Side-chain replacements in an antibody Fv against a phage tail assembly chaperone-like domain-containing protein

Target sequence: MADIKITKDGVSNTISGSMAFAQEAYPTSEGYSHEDVTPTLTSEEVTEEKELQARNWRDSELYRTDSLSLLTDHPKKTEIAAYRVKLRDWPSTSDFPDTRPTL

Starting Fv, numbered sequentially along each chain: VH: QVQLQESGPGLVKPSQTLSLTCSFSGFSLSTPRYLFGWIRQPSGKGLEWLAYIFAKGSKVYNPSLKSRLTISKDTSKNQVSLKITSVTAADTAVYFCARVRPPDDTYWGQGTLVTVSS VL: DIQMTQSTSSLSASVGDRVTITCRASQRAGKFLAWYQQKPGKAVKLLIYYASNLQSGVPSRFSGSGSGTDYTLTISSLQQEDFATYFCQQFYSALFTFGQGTKLEIK

Predicted starting complex, target first:
């Protein structure tokens, strides 16, 4: 799996797949251009990327549960509150970034 | 009036090979940019892509099942076929064929139930 | 492999309600996300492609949003024919994956 940048009408997106997949799914005949942008990362950069993705996921989960945490009559209110504590504490634990908290 | 019609055995014994065929009408499997493939849904469970093949013949397989899957396309018969070897009860599902033009079009068949049972 | 999570397996609602169904990608999927409607005995129907674009023939009460990892399908005023199971799917990766589905039921 590579990271392929596809560009049409000045708008770029990155997708995951082989160059062959990108060229077949988003063909040049429909105005797409293609560039392999798969990064070559050091082990330190791989770790930084994992931690970034884990924090983004955690922040998404906190965002997703924000309105639910305010509902006084939600049937899972206690479980949601405990889950949010696990999410906030996760970066300081040995489970970070490899093992995500679960609800 | 595009139609996709799945054809399968209904019942298959464990350890045998499950063979499925999708017949297309109103659309040619030679049409560029499209891919054609198979999705399954076990009873009461989610959907899972199995494999797909592009009009030009490139294939993609679900990696967890790749050793058991073979997808093929017969352009002259306008058919896409899937084989799953060494089936178990876990392969019991409704099987759908689909035509896809990423990111903006997906057209599904009606599905065919396959049961794996002794 | 990108996992798609629909955290709610079932929702109860009444005709006329505003309904929101959520979907989360385990990695960034950008705008490469589709929503499908599944009813017993009928072909699965594409509702939303490219995260927010309404498929031709789908009523305007359906809308989609999201561009990163978090996506929503919204039905602004629920109709009787909208009771169904709704699935998201990512097209960001060549290894296409679906959410588990959210069944929308009459309250």
């Amino acid at each position: 799996m590579a990271d392929i940048k596809i560009t049409k009408d000045g708008v770029s997106n990155t997708i995951s797949g082989s160059m062959a997949f990108a060229q077949e799914a988003y063909p040049t005949s429909e105005g797409y251009s293609h560039e392999d942008v798969t990064p070559t990362l050091t082990s330190e950069e791989v770790t930084e990327e994992k931690e970034l993705q884990a924090r983004n996921w955690r922040d998404s989960e906190l965002y997703r549960t924000d309105s639910l945490s305010l509902l006084t009559d939600h049937p899972k209110k206690t479980e949601i509150a405990a889950y949010r504590v696990k999410l906030r504490d996760w970066p300081s634990t040995s489970d970070f970034p490899d093992t995500r908290p679960t609800l | 009036q595009v139609q996709l019609q799945e054809s399968g055995p209904g019942l298959v014994k464990p350890s045998q090979t499950l063979s499925l065929t999708c017949s297309f009408s109103g659309f040619s499997l030679s049409t560029p940019r499209y891919l054609f493939g198979w999705i399954r849904q076990p009873s009461g469970k989610g959907l899972e892509w199995l494999a797909y093949i592009f009009a030009k013949g490139s294939k993609v397989y679900n990696p967890s099942l790749k050793s058991r899957l073979t997808i093929s396309k017969d352009t002259s018969k306008n058919q896409v076929s899937l084989k799953i070897t060494s089936v178990t009860a876990a392969d019991t599902a409704v099987y759908f064929c689909a035509r896809v033009r990423p990111p903006d079009d997906t057209y599904w068949g009606q599905g065919t139930l396959v049961t794996v049972s002794s | 492999d990108i996992q798609m999570t629909q955290s709610t397996s079932s929702l109860s609602a009444s005709v006329g309600d505003r309904v929101t169904i959520t979907c989360r990608a385990s990695q960034r999927a950008g705008k490469f996300l589709a929503w499908y409607q599944q009813k017993p005995g009928k072909a699965v129907k594409l509702l939303i492609y490219y995260a927010s674009n309404l498929q031709s023939g789908v009523p305007s009460r359906f809308s989609g949003s999201g561009s990163g990892t978090d996506y929503t399908l919204t039905i602004s005023s629920l109709q009787q024919e909208d009771f169904a199971t709704y699935f998201c799917q990512q097209f960001y990766s060549a290894l296409f994956t679906f959410g588990q589905g959210t069944k929308l039921e009459i309250k």

Every structure and binding outcome here comes from prediction, not measurement.

1. Q: Is the VL S93F variant predicted to bind the target more tightly than the starting design does?

A: No, far less tightly. VL S93, in CDR-L3, only grazes target M1 and S16, but both its neighbours make backbone hydrogen bonds to target S16. With phenylalanine, the complex cannot be modelled reliably. The bulky ring may crowd this close backbone pairing.

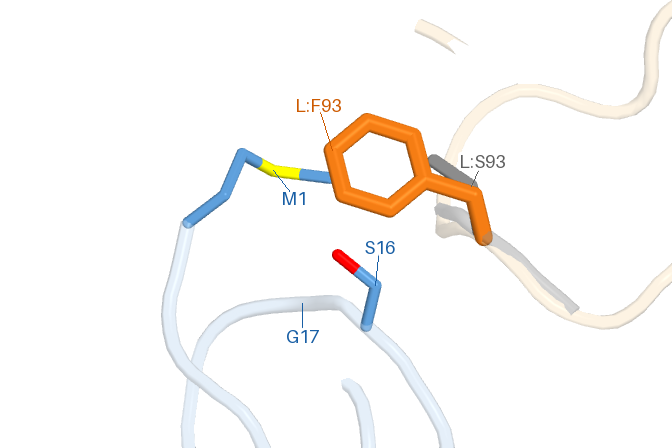
VL S93F near target M1, S16 and G17, with the old side chain gray, the new one orange and target residues blue. Throughout, dashed lines are the polar contacts of just the one model drawn; the discussion ignores those that don't recur across predictions.

2. Q: Does VH R33G confer improved recognition of the target?

A: No, predicted recognition worsens sharply. VH R33, in CDR-H1, forms a salt bridge with target E30, rests against target P27 and hydrogen-bonds to the backbone of target A25. Glycine has no side chain to do this work, and no dependable binding mode emerges. The starting interface apparently cannot spare these contacts.

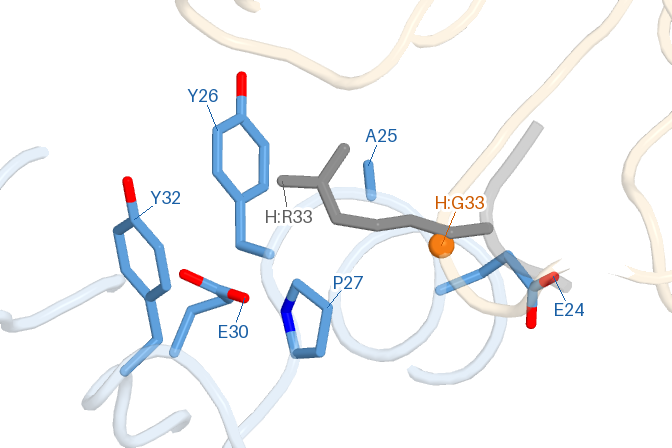
VH R33G beside target A25, P27 and E30.

3. Q: Gain, loss or no change from VH R33M together with VH F54K?

A: A large predicted loss. Methionine cannot keep the salt bridge to target E30, while lysine puts a charge where VH F54, in CDR-H2, lies against F21, E24 and A25 of a target helix. The Fv finds no convincing placement, and either replacement could be responsible.

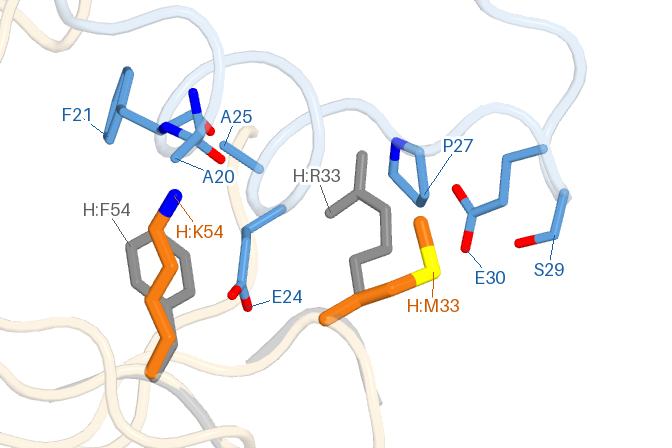
VH R33M and VH F54K with target F21, E24, A25, P27 and E30.

4. Q: What happens to binding in the VH F54Y variant?

A: It is predicted to fall steeply. Tyrosine adds only a hydroxyl to the ring that meets target F21, E24 and A25, yet the bound arrangement becomes uncertain. This patch may offer the hydroxyl neither room nor a hydrogen-bond partner.

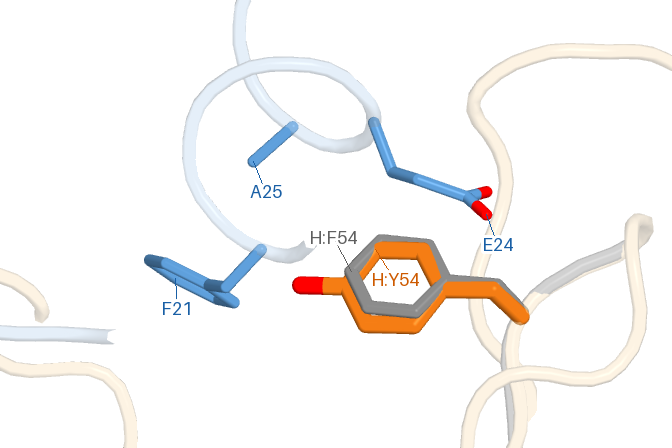
VH F54Y facing target F21, E24 and A25.

5. Q: Would VH S58T be a gain or a loss for binding to the target?

A: A predicted gain, and this variant becomes the current lead. At this CDR-H2 position, serine and threonine both hydrogen-bond to target E24. Elsewhere, VH P102 eases off target A25, and VH P103 off target Y26. The contacts do not explain the gain, though threonine's branching might steady its hydroxyl.

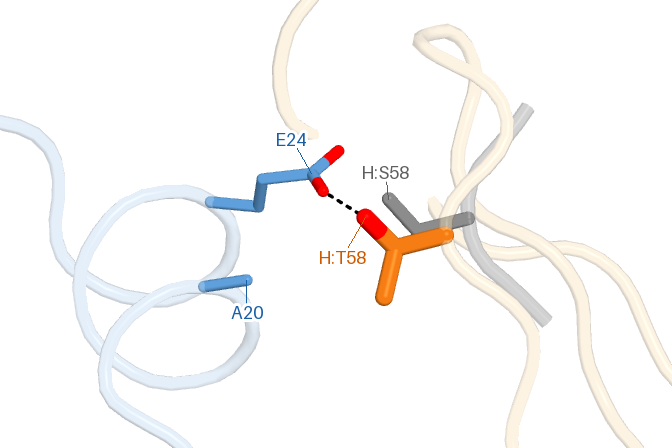
VH S58T near target A20 and E24.

6. Q: True or false: VH F54L makes the current lead a weaker binder of the target.

A: True, it is predicted to become much weaker. Leucine still touches target F21, E24 and A25, but the Fv shifts, adding a backbone hydrogen bond between VH K56 and target E24 and bringing VL Q3 against target W57. These additions do not rescue it. A branched side chain probably fits the helix less well than a flat ring.

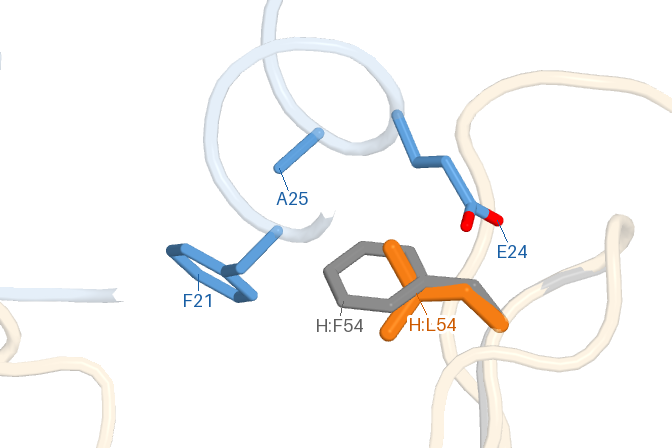
VH F54L with target F21, E24 and A25.

7. Q: Is the VL F32L variant expected to bind the target more tightly than the current lead does?

A: No, much less tightly. VL F32, in CDR-L1, spans target I6, N13, I15 and Y26, a surface formed mostly by strands. With leucine, no trustworthy model of the complex results. Leucine is hydrophobic too, so the breadth of the ring seems to matter.

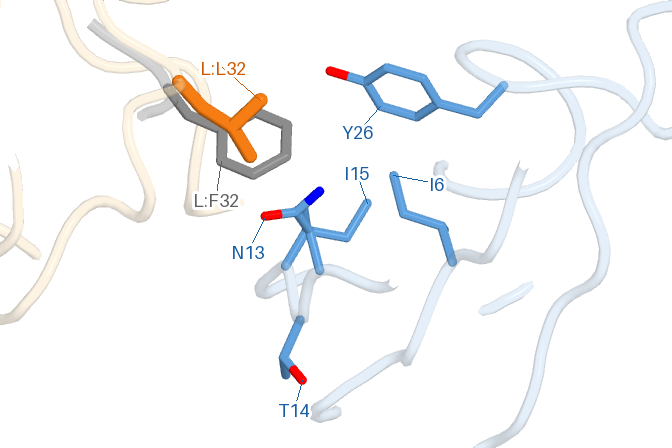
VL F32L among target I6, N13, I15 and Y26.

8. Q: Does VL A94E confer improved recognition of the target?

A: Yes, predicted recognition improves greatly, and VL A94E joins VH S58T in the current lead. The CDR-L3 alanine touches target F21 and pairs its backbone with target S16. Glutamate keeps both interactions, reaches target M1 and G17, and hydrogen-bonds to the backbone and side chain of target S18. Its carboxylate probably anchors CDR-L3 to this target loop.

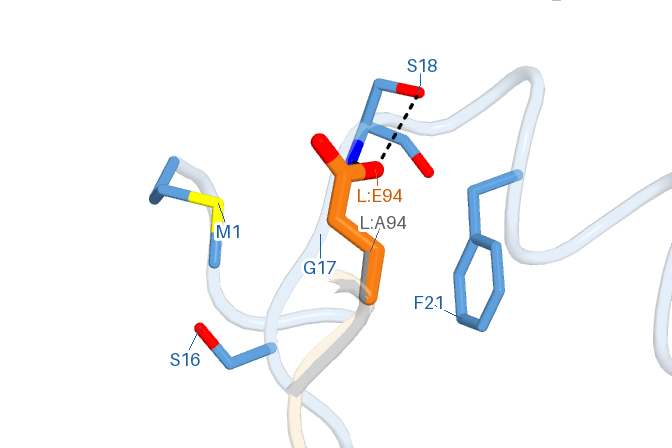
VL A94E with target M1, S16, G17, S18 and F21.

9. Q: Gain, loss or no change from VL Y50K with VL F96I?

A: A predicted loss. In the current lead, VL Y50 in CDR-L2 just brushes target Y26 and Y32, while VL F96 in CDR-L3 sits against target F21. Neither new residue holds a lasting contact, and VL E94 loses a hydrogen bond to target S18. VL F91 now meets target F21 and VH T58 gains a backbone hydrogen bond with target E24, apparently too little compensation. The two replacements' effects cannot be separated.

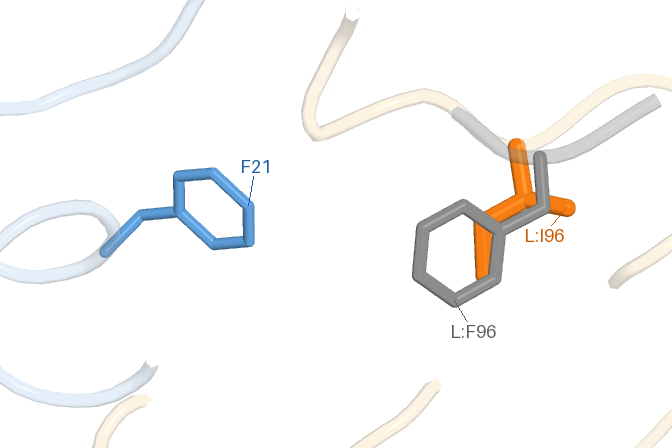
VL F96I beside target F21.

10. Q: What happens to binding in the variant combining VH R33G and VH P102L?

A: It is predicted to go up, and both replacements enter the current lead. Glycine gives up the salt bridge to target E30 and the hydrogen bond to target A25, merely skimming target E24 and P27. In CDR-H3, leucine settles against target Y26, which proline hardly reaches. VH R33G alone fares badly in variant 2, so its effect depends on context. The leucine may make the arginine dispensable, but VH S58T and VL A94E are also present now, and neither new replacement can claim the gain alone.

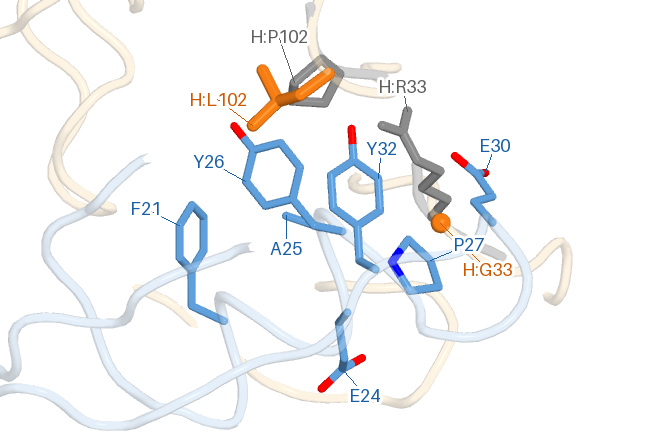
VH R33G and VH P102L around target E24, A25, Y26, P27 and E30.

11. Q: Would VL F32Y be a gain or a loss for binding to the target?

A: Neither one: predicted binding is about the same, and the current lead keeps phenylalanine. Both rings lie against target N13 and I15. Unlike VH position 54, this site seems to have room for a hydroxyl.

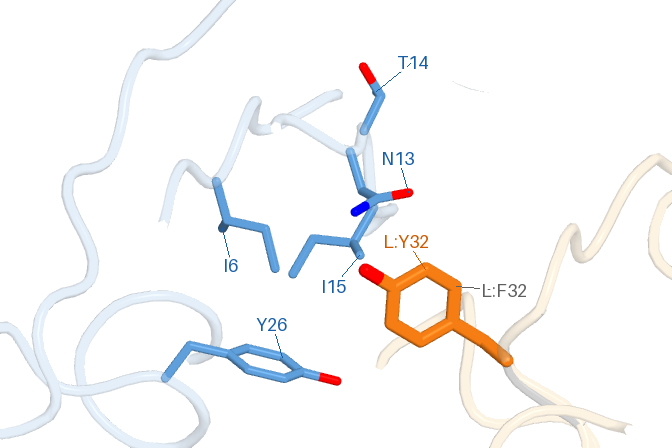
VL F32Y near target N13, T14 and I15.

12. Q: True or false: VL F32T makes the current lead a weaker binder of the target.

A: True, its predicted binding is far weaker. Threonine scarcely reaches target T14 and I15. Although VL Y50 picks up contact with target N13, VL E94 loses its backbone pairing with target S16 and a hydrogen bond to target S18, and VL L95 leaves target M1. The ring therefore appears to help seat CDR-L3 as well.

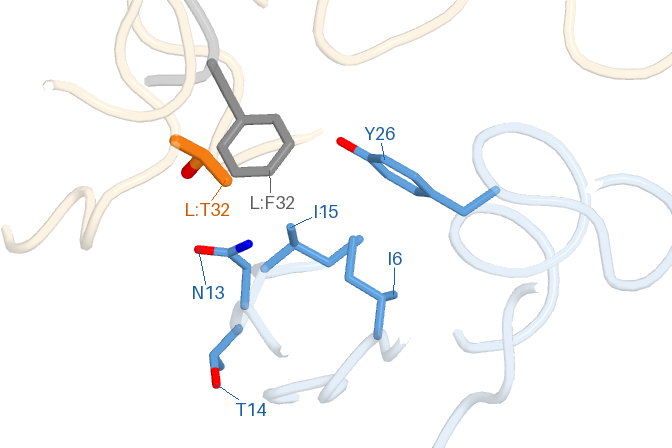
VL F32T with target N13, T14 and I15.

13. Q: Is the variant with VL F32H and VL Y92M predicted to bind more tightly than the current lead does?

A: No, less tightly. Histidine retains contact with target N13 and I15. Methionine, in CDR-L3, keeps the backbone hydrogen bond to target S16 and still touches target T14 and I15, but lacks tyrosine's packing against target S16. Either that difference or histidine's polarity could be the cause.

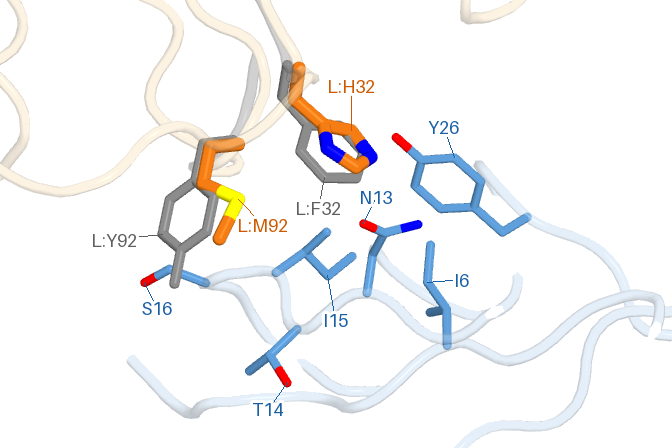
VL Y92M and VL F32H along target N13, T14, I15 and S16.

14. Q: Does VH F54K confer improved recognition of the target?

A: No, predicted recognition is far worse. With lysine in place of the ring that covers target F21, E24 and A25, the Fv has no reliable docking position. Burying a flexible, charged side chain here is probably costly despite the nearby target glutamate. This replacement may also have been enough to undo variant 3.

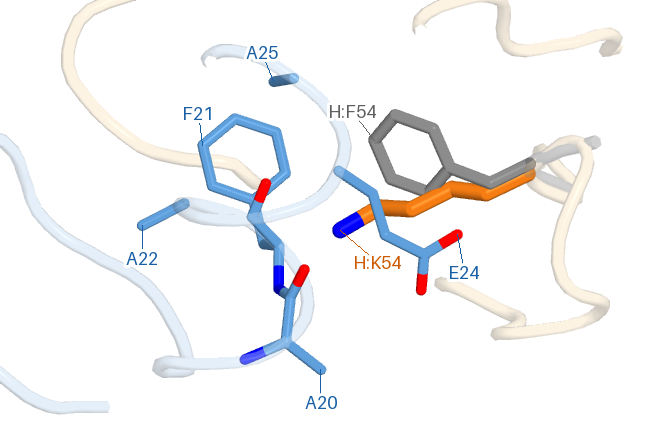
VH F54K facing target F21, E24 and A25.

15. Q: Gain, loss or no change from VL F32H alone?

A: A predicted loss. Histidine meets target N13 and I15 just as phenylalanine does, so the contacts offer no explanation. Its smaller, more polar ring may cover target I15 less well. The setback in variant 13 thus need not come from VL Y92M.

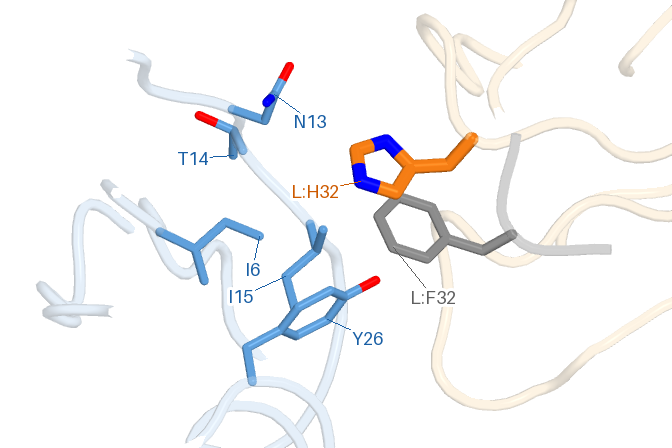
VL F32H beside target N13, T14 and I15.

The best design overall is variant 10, which carries VH R33G, VH S58T, VH P102L and VL A94E and is predicted to bind far better than the start.

Final sequence: VH: QVQLQESGPGLVKPSQTLSLTCSFSGFSLSTPGYLFGWIRQPSGKGLEWLAYIFAKGTKVYNPSLKSRLTISKDTSKNQVSLKITSVTAADTAVYFCARVRLPDDTYWGQGTLVTVSS VL: DIQMTQSTSSLSASVGDRVTITCRASQRAGKFLAWYQQKPGKAVKLLIYYASNLQSGVPSRFSGSGSGTDYTLTISSLQQEDFATYFCQQFYSELFTFGQGTKLEIK

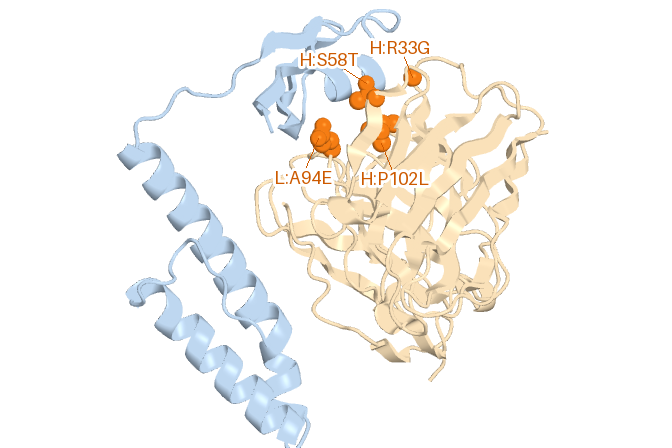
The final complex, with the target pale blue, the Fv pale orange and side chains that differ from the start as orange spheres.

Along the target helix bearing F21, E24 and A25, the predictions favor phenylalanine at VH 54, with VH Y52 and VL F96 also meeting target F21. Threonine is preferred to serine at VH 58 for hydrogen bonding to target E24. Nearby, VH R101 forms a salt bridge with target E30, and leucine at VH 102 covers target Y26, favored in combination with glycine at VH 33.

Along target N13 to S18, the predictions favor phenylalanine or tyrosine at VL 32, backbone pairing through VL 92 and 94, a small serine between them, and glutamate at VL 94 to reach target S18.

They argue against tyrosine, leucine or lysine at VH 54, smaller side chains at VL 32, a bulky ring at VL 93, the VL Y50K and VL F96I pair, and removing VH R33 without support elsewhere in the interface.